Nanobody design against a DUF2922 domain-containing protein

Target, a DUF2922 domain-containing protein: METLRYTYLYEVISTGEKSEFSQMATSKEEAAALIVARIADLEFTGEEDIKLGDLIAISKQVGDNYVACEGCAS

Starting nanobody (VHH), numbered sequentially along the chain: QVQLQESGGGLVQAGGSLRLSCAASGSTSLIDEYGWYRQAPGKQRELLASILRDGSTDYADSVKDRFTISRDNAKNTVYLQINSLKPEDTAVYYCNSGWYIDSYGIRIYWGQGTQVTVSS

Backbone model:
């Protein structure tokens, strides 16, 4: 099973912080779930406080350049 | 929280040089990697160079003979020296920073960009 790096936009609703998080995962759905959980943990808040935005990049390896995601749009 | 501010862009004639700066503030001790990117109108954002905490660097093949990334740890500032500029280098130049949570997750912050315009 191939692991890729998925980069999503996110917002922390309670603080209004908007940024990006890049996660290694086997699918974009797995990446999305991991990102929400990990951001919530880092912010000491619940997953409901994390608004996940667009998938903006997929990379083939850790540290690779961003690769445009065909068909990724909000 | 990390904030990045690029500077040093401007109008320059072909063959000229610029040094771009990226000043980091906030939780800068957490940053593992800085990168420089550019985006021309209608094109995808392109990685140019990166520098790790240990000083190791990596470059895109298209620019490795003309661009040099460096850092000044005392000033929390990363530089991109861009030499032998061509009209094709015209773009907005961005820096970013990454904080590796572990080998699988990276928290990424971007600057707002600085315009570089190369005239013939």
């Amino acid at each position: 099973m191939e692991t890729l790096r998925y980069t999503y936009l996110y917002e922390v609703i309670s603080t209004g912080e908007k940024s990006e998080f890049s996660q290694m995962a086997t699918s974009k759905e797995e990446a999305a779930a991991l990102i929400v959980a990990r951001i919530a943990d880092l912010e000491f808040t619940g997953e409901e406080d994390i608004k996940l935005g667009d998938l903006i990049a997929i990379s083939k390896q850790v540290g690779d350049n961003y690769v445009a995601c065909e068909g990724c749009a909000s | 929280q990390v904030q990045l501010q690029e500077s040093g862009g401007g109008l320059v004639q072909a063959g000229g040089s610029l040094r771009l700066s990226c000043a980091a503030s906030g939780s800068t001790s957490l940053i593992d990697e800085y990168g420089w990117y550019r985006q021309a109108p209608g094109k995808q954002r392109e990685l140019l160079a990166s520098i790790l905490r240990d000083g190791s660097t990596d470059y895109a093949d298209s620019v490795k003979d003309r661009f040099t990334i460096s850092r000044d740890n005392a000033k929390n500032t990363v530089y991109l020296q861009i030499n032998s500029l061509k009209p094709e280098d015209t773009a907005v130049y961005y820096c970013n920073s990454g904080w590796y949570i572990d080998s699988y997750g990276i928290r990424i912050y971007w600057g707002q960009g600085t315009q570089v315009t190369v005239s013939s």

All structures and binding effects described here are inferred by computation, not observed in experiments.

1. The first variant makes the substitution D102E in the binder's CDR3 loop, where the aspartate forms a salt bridge with R38 on a target helix. Predicted binding is reduced, and the starting design remains the running best. No reliable pose emerges for the variant. Since the charge is conserved, the longer side chain may fit less well in the loop as it stands.

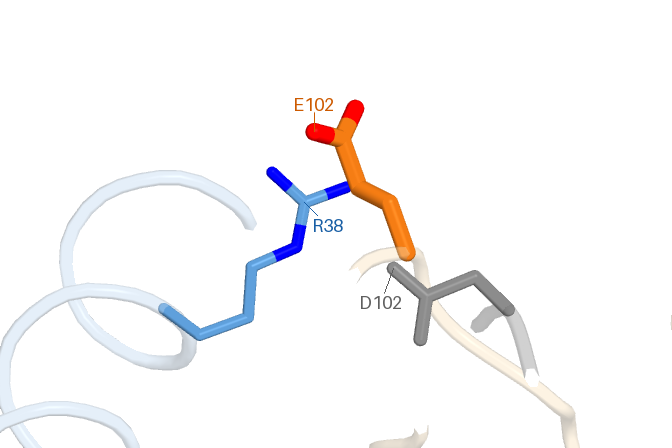
D102E beside target R38, with the old side chain in gray, the new one in orange and the target in blue. Dashes in these pictures mark polar contacts in a single prediction; the description keeps to bonds found in a majority of the models.

2. Y104D replaces a CDR3 tyrosine that packs against target M24 and hydrogen bonds through its backbone to target Q23 and M24. The variant is predicted to bind better and becomes the running best. D104 keeps the contacts with M24, while its backbone now bonds to target R5 in place of Q23. The ring appears dispensable, and a negative charge plausibly suits a site near target R5 and R38.

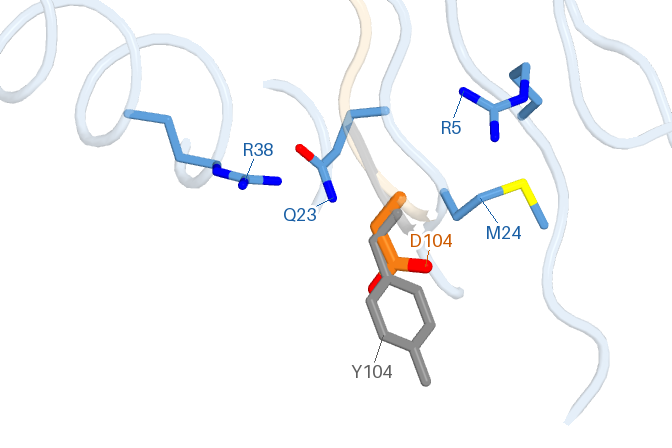
Y104D with target R5, Q23, M24 and R38.

3. At the base of CDR3, N96L puts a hydrophobic side chain in place of an asparagine that has no consistent contact with the target. Predicted binding is essentially unchanged, and the substitution is not kept. The pose shifts: binder L96 and I108 rest against target Y66, and binder R45 gains a salt bridge with target E20. These additions bring no evident net benefit.

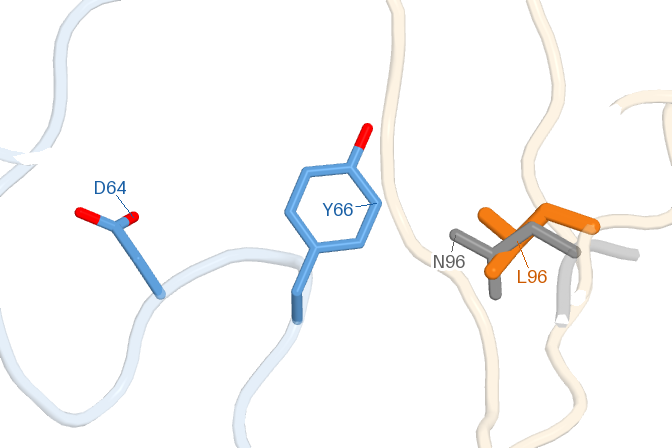
N96L near target D64 and Y66.

4. Y100R introduces a positive charge at a CDR3 position whose tyrosine makes no lasting target contact. The variant is predicted to bind about as well as the running best, which stays in place. R100 packs against target D64 and hydrogen bonds to its backbone, and binder E33 and I108 gain contact with target Y66. However, R100 also lies close to target R5, and repulsion between them may offset the gains.

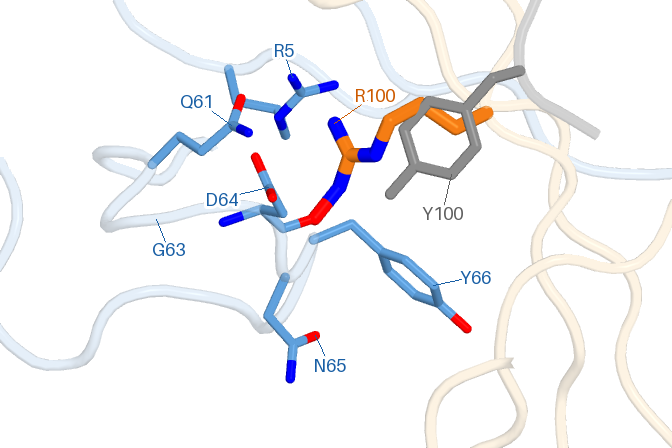
Y100R with target R5, D64, N65 and Y66.

5. Binder I101 in CDR3 rests against target F21 and L42, and I101G removes its side chain. Predicted binding is greatly reduced, so the isoleucine stays. The variant cannot be placed on the target with confidence. Glycine probably uncovers the hydrophobic patch where F21, on a strand, meets L42, on a helix, and it may also loosen the loop.

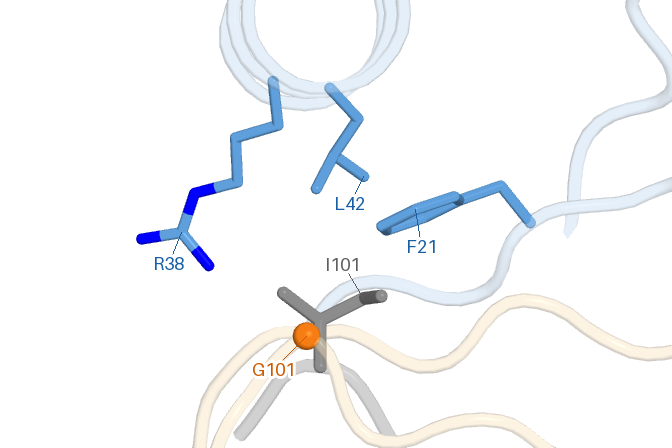
I101G with target F21, R38 and L42.

6. G105W adds a large aromatic side chain where a CDR3 glycine only grazes target F21, S22, Q23 and R38. This variant is predicted to bind far worse than the running best and is dropped. There is no dependable pose to inspect. A likely explanation is that the loop passes too close to the target here to leave room for tryptophan.

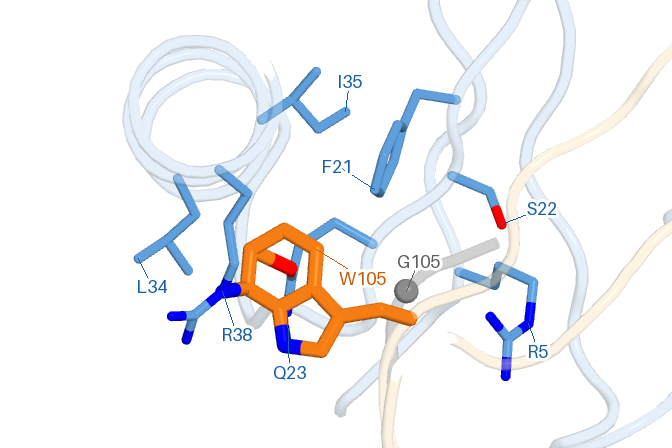
G105W among target F21, S22, Q23 and R38.

7. R107G removes a CDR3 arginine that forms salt bridges with target E17 and E43, hydrogen bonds to target Y10 and lies against target F21. The result is a large reduction in predicted binding, and R107 is retained. The modelled complex is too uncertain to read, but glycine offers neither a charge for the acidic residues nor a hydrocarbon stem for F21, which probably accounts for the loss.

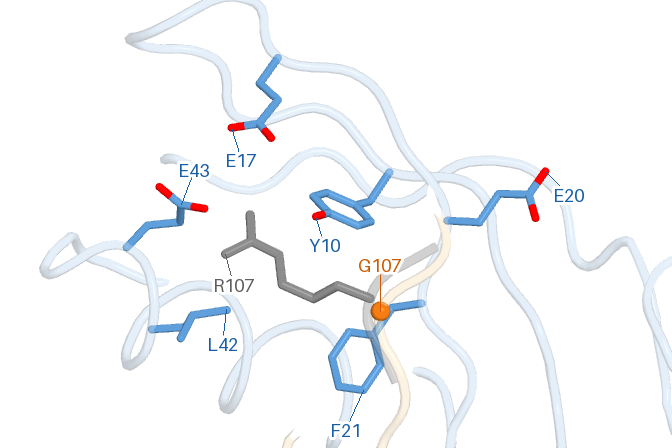
R107G with target Y10, E17, F21 and E43.

8. D102W exchanges the binder aspartate that pairs with target R38 for a bulky, neutral ring system. Predicted binding is reduced, leaving the running best as it is. Tryptophan can in principle stack against arginine, but no trustworthy pose supports that here. The lost charge, the added bulk or both may be responsible.

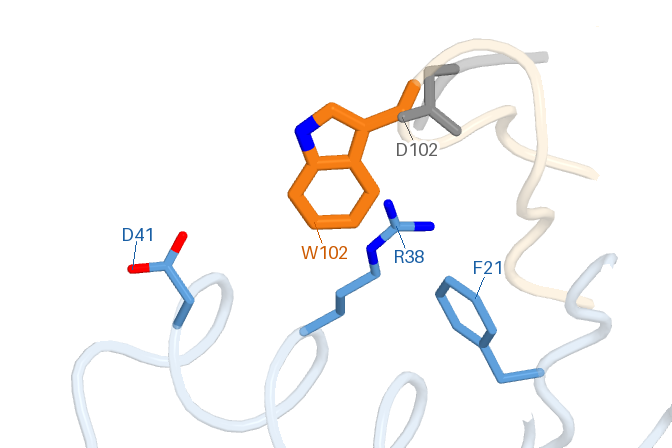
D102W near target F21, R38 and D41.

9. I108L swaps a CDR3 isoleucine for its isomer. I108 packs against target E20, and its backbone hydrogen bonds to target S19 and E20. The variant is predicted to bind worse and is set aside. L108 preserves these contacts, and binder W110 gains packing against target Y66, so the contacts do not explain the result. Possibly the β-branched isoleucine better supports the extended backbone that pairs with the target strand.

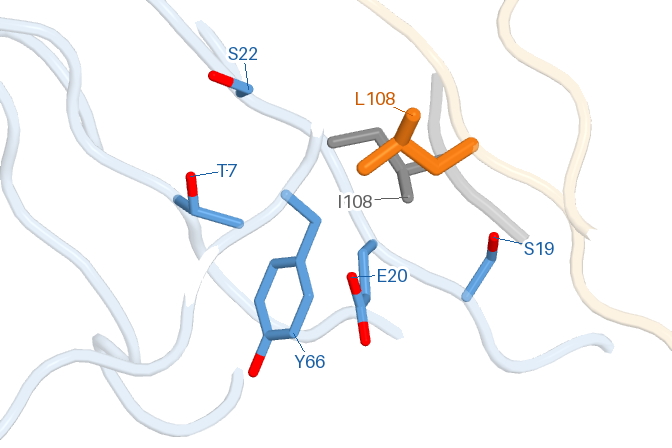
I108L with target S19, E20, S22 and Y66.

10. I108D places a carboxylate at the same binder position, where isoleucine lies against target E20 and bonds through its backbone to S19 and E20. Predicted binding is sharply reduced relative to the running best, and the substitution is discarded. No convincing bound arrangement is found. Aspartate is a poor strand former and would sit near the negative charge of E20, so it may be penalized on both grounds.

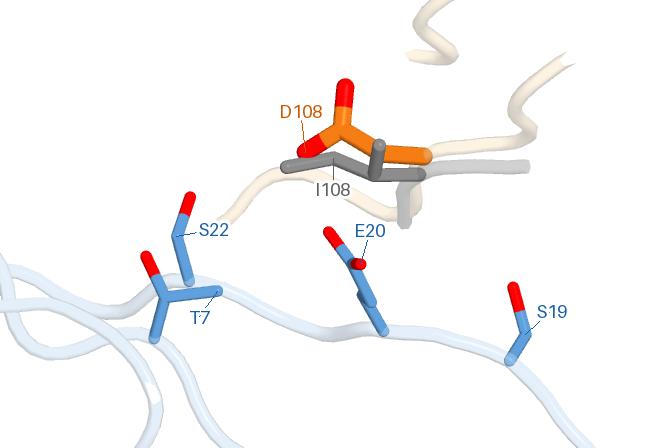
I108D with target T7, S19, E20 and S22.

11. In the binder's CDR1, E33N replaces a glutamate that has no regular partner on the target with a shorter, neutral amide. Predicted binding stays about level, and the running best keeps E33. N33 hydrogen bonds to the backbone of target Y66, and binder I108 gains packing against that residue. As in variants 3 and 4, extra contact with this target loop seems to add little.

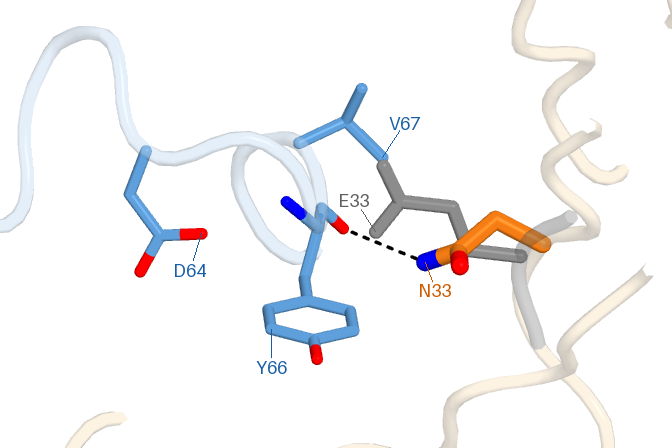
E33N near target D64, Y66 and V67.

12. W99E turns a CDR3 tryptophan with no persistent target contact into a glutamate. Predicted binding is greatly improved, and this variant, carrying Y104D and W99E, becomes the running best. E99 has no persistent contact either, and binder R107 loses its hydrogen bond to target Y10 and its salt bridge with target E17. The contacts therefore leave the gain unexplained, though an indirect effect on loop shape or overall charge is possible.

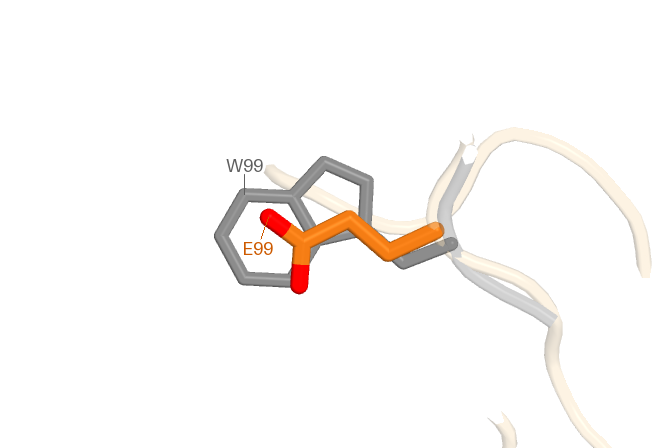
W99E, with no target residue close enough to be drawn.

13. I108K brings a long, positively charged side chain to binder position 108, where isoleucine now holds target S19 and E20 only through backbone hydrogen bonds. The variant is predicted to bind worse, and I108 stays. K108 keeps those bonds and packs against E20, but forms no salt bridge with it. Loss of β-branching may again be the cost.

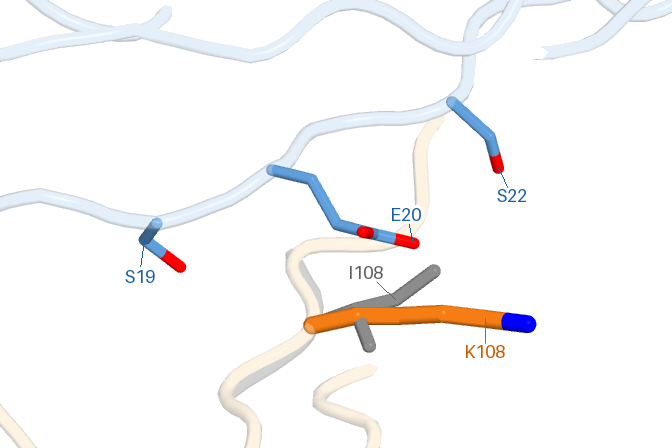
I108K beside target S19, E20 and S22.

14. I108H sets an imidazole ring in place of the same isoleucine, whose backbone bonds to target S19 and E20. Predicted binding is reduced, so the variant is not carried forward. H108 retains the backbone bonds, packs against target E20 and F21 and hydrogen bonds to target S22, while binder Y109 loses its packing against target E17. Isoleucine's shape seems to matter more than the added contacts.

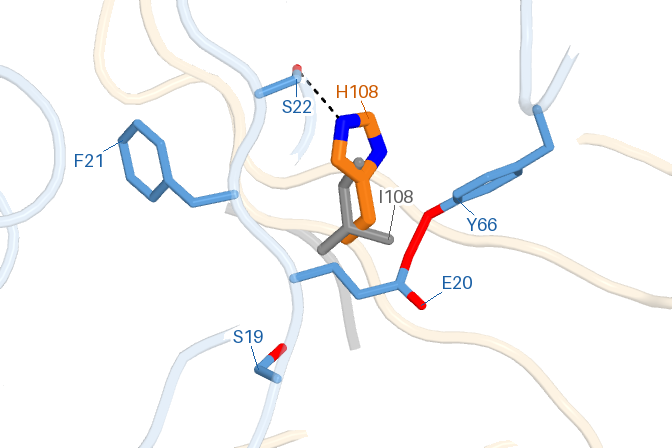
I108H with target S19, E20, F21 and S22.

15. G105L gives an aliphatic side chain to the binder glycine that lightly brushes target F21, S22, Q23 and R38. Predicted binding is strongly reduced, and glycine is kept. L105 packs against F21, Q23 and R38, but binder I101 loses its contact with F21. Together with G105W, this suggests that bulk here crowds the interface, or that the loop needs a backbone conformation that favors glycine.

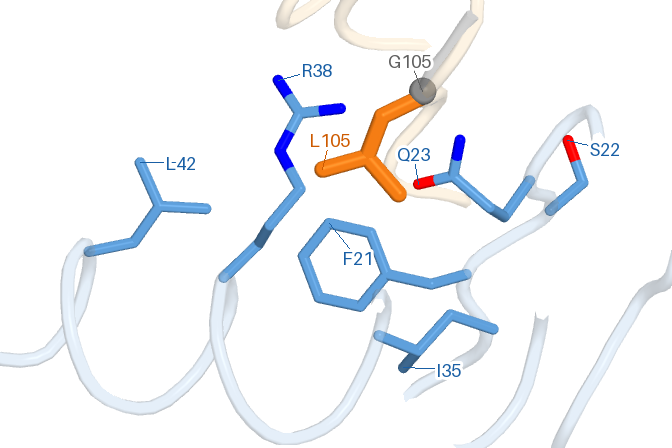
G105L among target F21, Q23, R38 and L42.

16. D104I substitutes a hydrophobic residue for the binder aspartate that packs against target M24 and makes backbone hydrogen bonds to target R5 and M24. This variant is predicted to bind worse, so D104 remains. I104 keeps the M24 contacts but loses the bond to R5, and binder W110 no longer packs against target E20. Aspartate's advantage over both tyrosine and isoleucine points to a preference for a small acidic residue near the target's arginines.

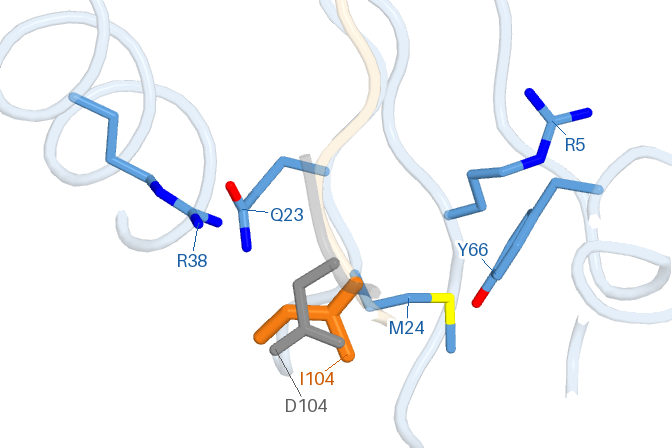
D104I with target R5, Q23, M24 and R38.

17. In CDR3, I106N puts a polar amide where isoleucine leans on target R5 and pairs backbone to backbone with target S22. The substitution reduces predicted binding and is not adopted. N106 keeps the bond with S22 but loses the packing against R5, while the backbone of binder D104 gains a bond to target Q23. Isoleucine probably helps by covering the nonpolar part of R5 and favoring an extended backbone.

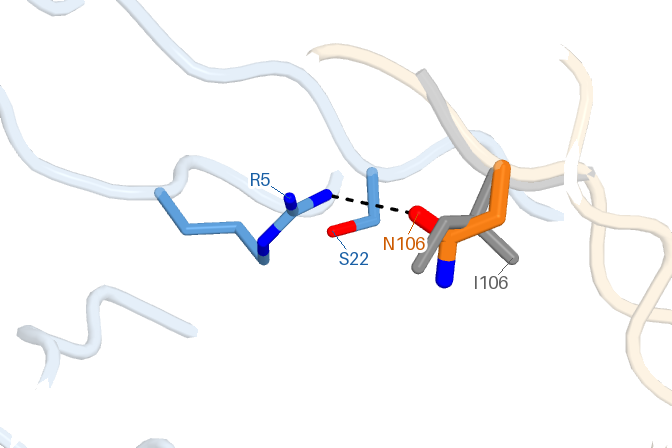
I106N beside target R5 and S22.

18. R107V shortens and neutralizes the binder arginine, which in the running best lies against target F21 and L42 and forms a salt bridge with target E43. The variant is predicted to bind worse, and arginine stays. V107 reaches only F21. Binder I106 gains packing against target Y66, and binder Y109 loses packing against target E17. Valine seems to preserve part of arginine's hydrophobic role while lacking the length and charge to engage the helix.

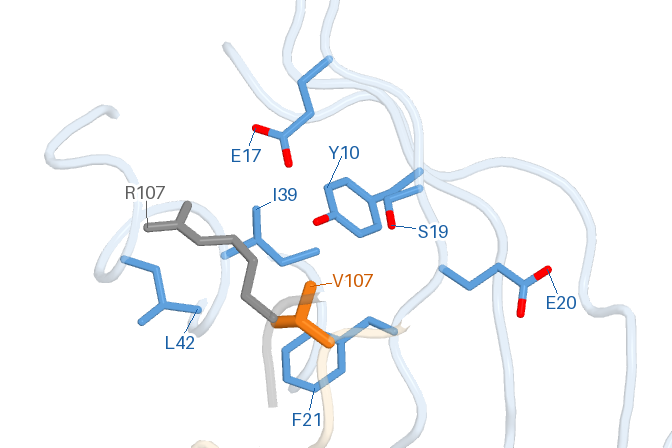
R107V with target E17, F21, I39 and L42.

19. D102E lengthens the binder aspartate that forms a salt bridge with target R38, this time alongside Y104D and W99E. Predicted binding is improved, making this variant the running best. E102 packs against R38, and the salt bridge passes to binder D104, which also gains a hydrogen bond to target Q23. D104 loses its backbone bond to target R5, and binder W110 loses packing against target E20. The contrast with variant 1 may arise because D104 is now available to pair with R38, although no variant separates its role from that of E99.

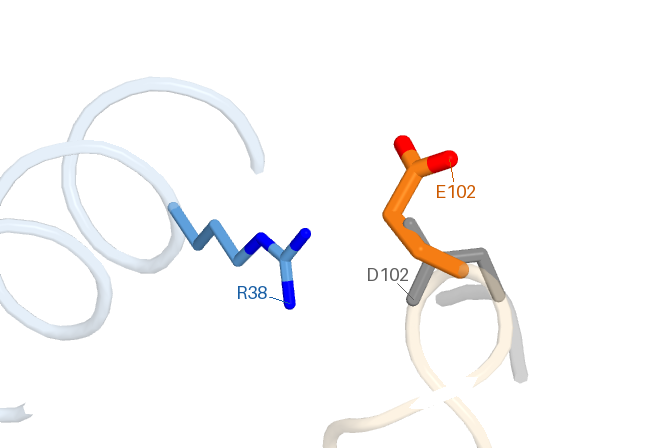
D102E next to target R38.

The best design overall carries W99E, D102E and Y104D. It is predicted to bind far better than the starting nanobody, with moderate confidence in its modelled interface.

Final sequence: QVQLQESGGGLVQAGGSLRLSCAASGSTSLIDEYGWYRQAPGKQRELLASILRDGSTDYADSVKDRFTISRDNAKNTVYLQINSLKPEDTAVYYCNSGEYIESDGIRIYWGQGTQVTVSS

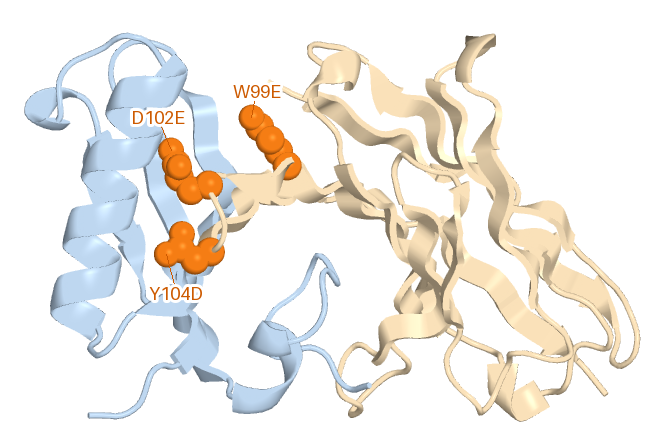
The final complex, with the target in pale blue, the binder in pale orange and the side chains that differ from the start as orange spheres.

The predictions favor a binder whose CDR3 runs along the target strand from S19 to M24, with binder positions 104, 106 and 108 bonding backbone to backbone with target M24, S22 and E20. Isoleucine is preferred at 106 and 108 over every replacement tried, even ones that keep those bonds. Target F21 and L42 are best covered by a hydrophobic side chain at binder 101 and the stem of an arginine at 107, whose charge meets target E43. Binder 105 is best left as glycine.

Near target R38, the predictions favor aspartate at binder 104 and glutamate at 102, though the latter helps only in the design that already has D104 and E99. Glutamate at binder 99 is strongly favored over tryptophan despite lacking a steady contact, so CDR3 positions away from the contact surface deserve attention too.

The substitutions to avoid most, on these predictions, are bulky residues at binder 105, glycine at 101 or 107, and aspartate at 108 beside target E20. Added contacts with the target loop around Y66 bring no clear predicted gain in the variants tried.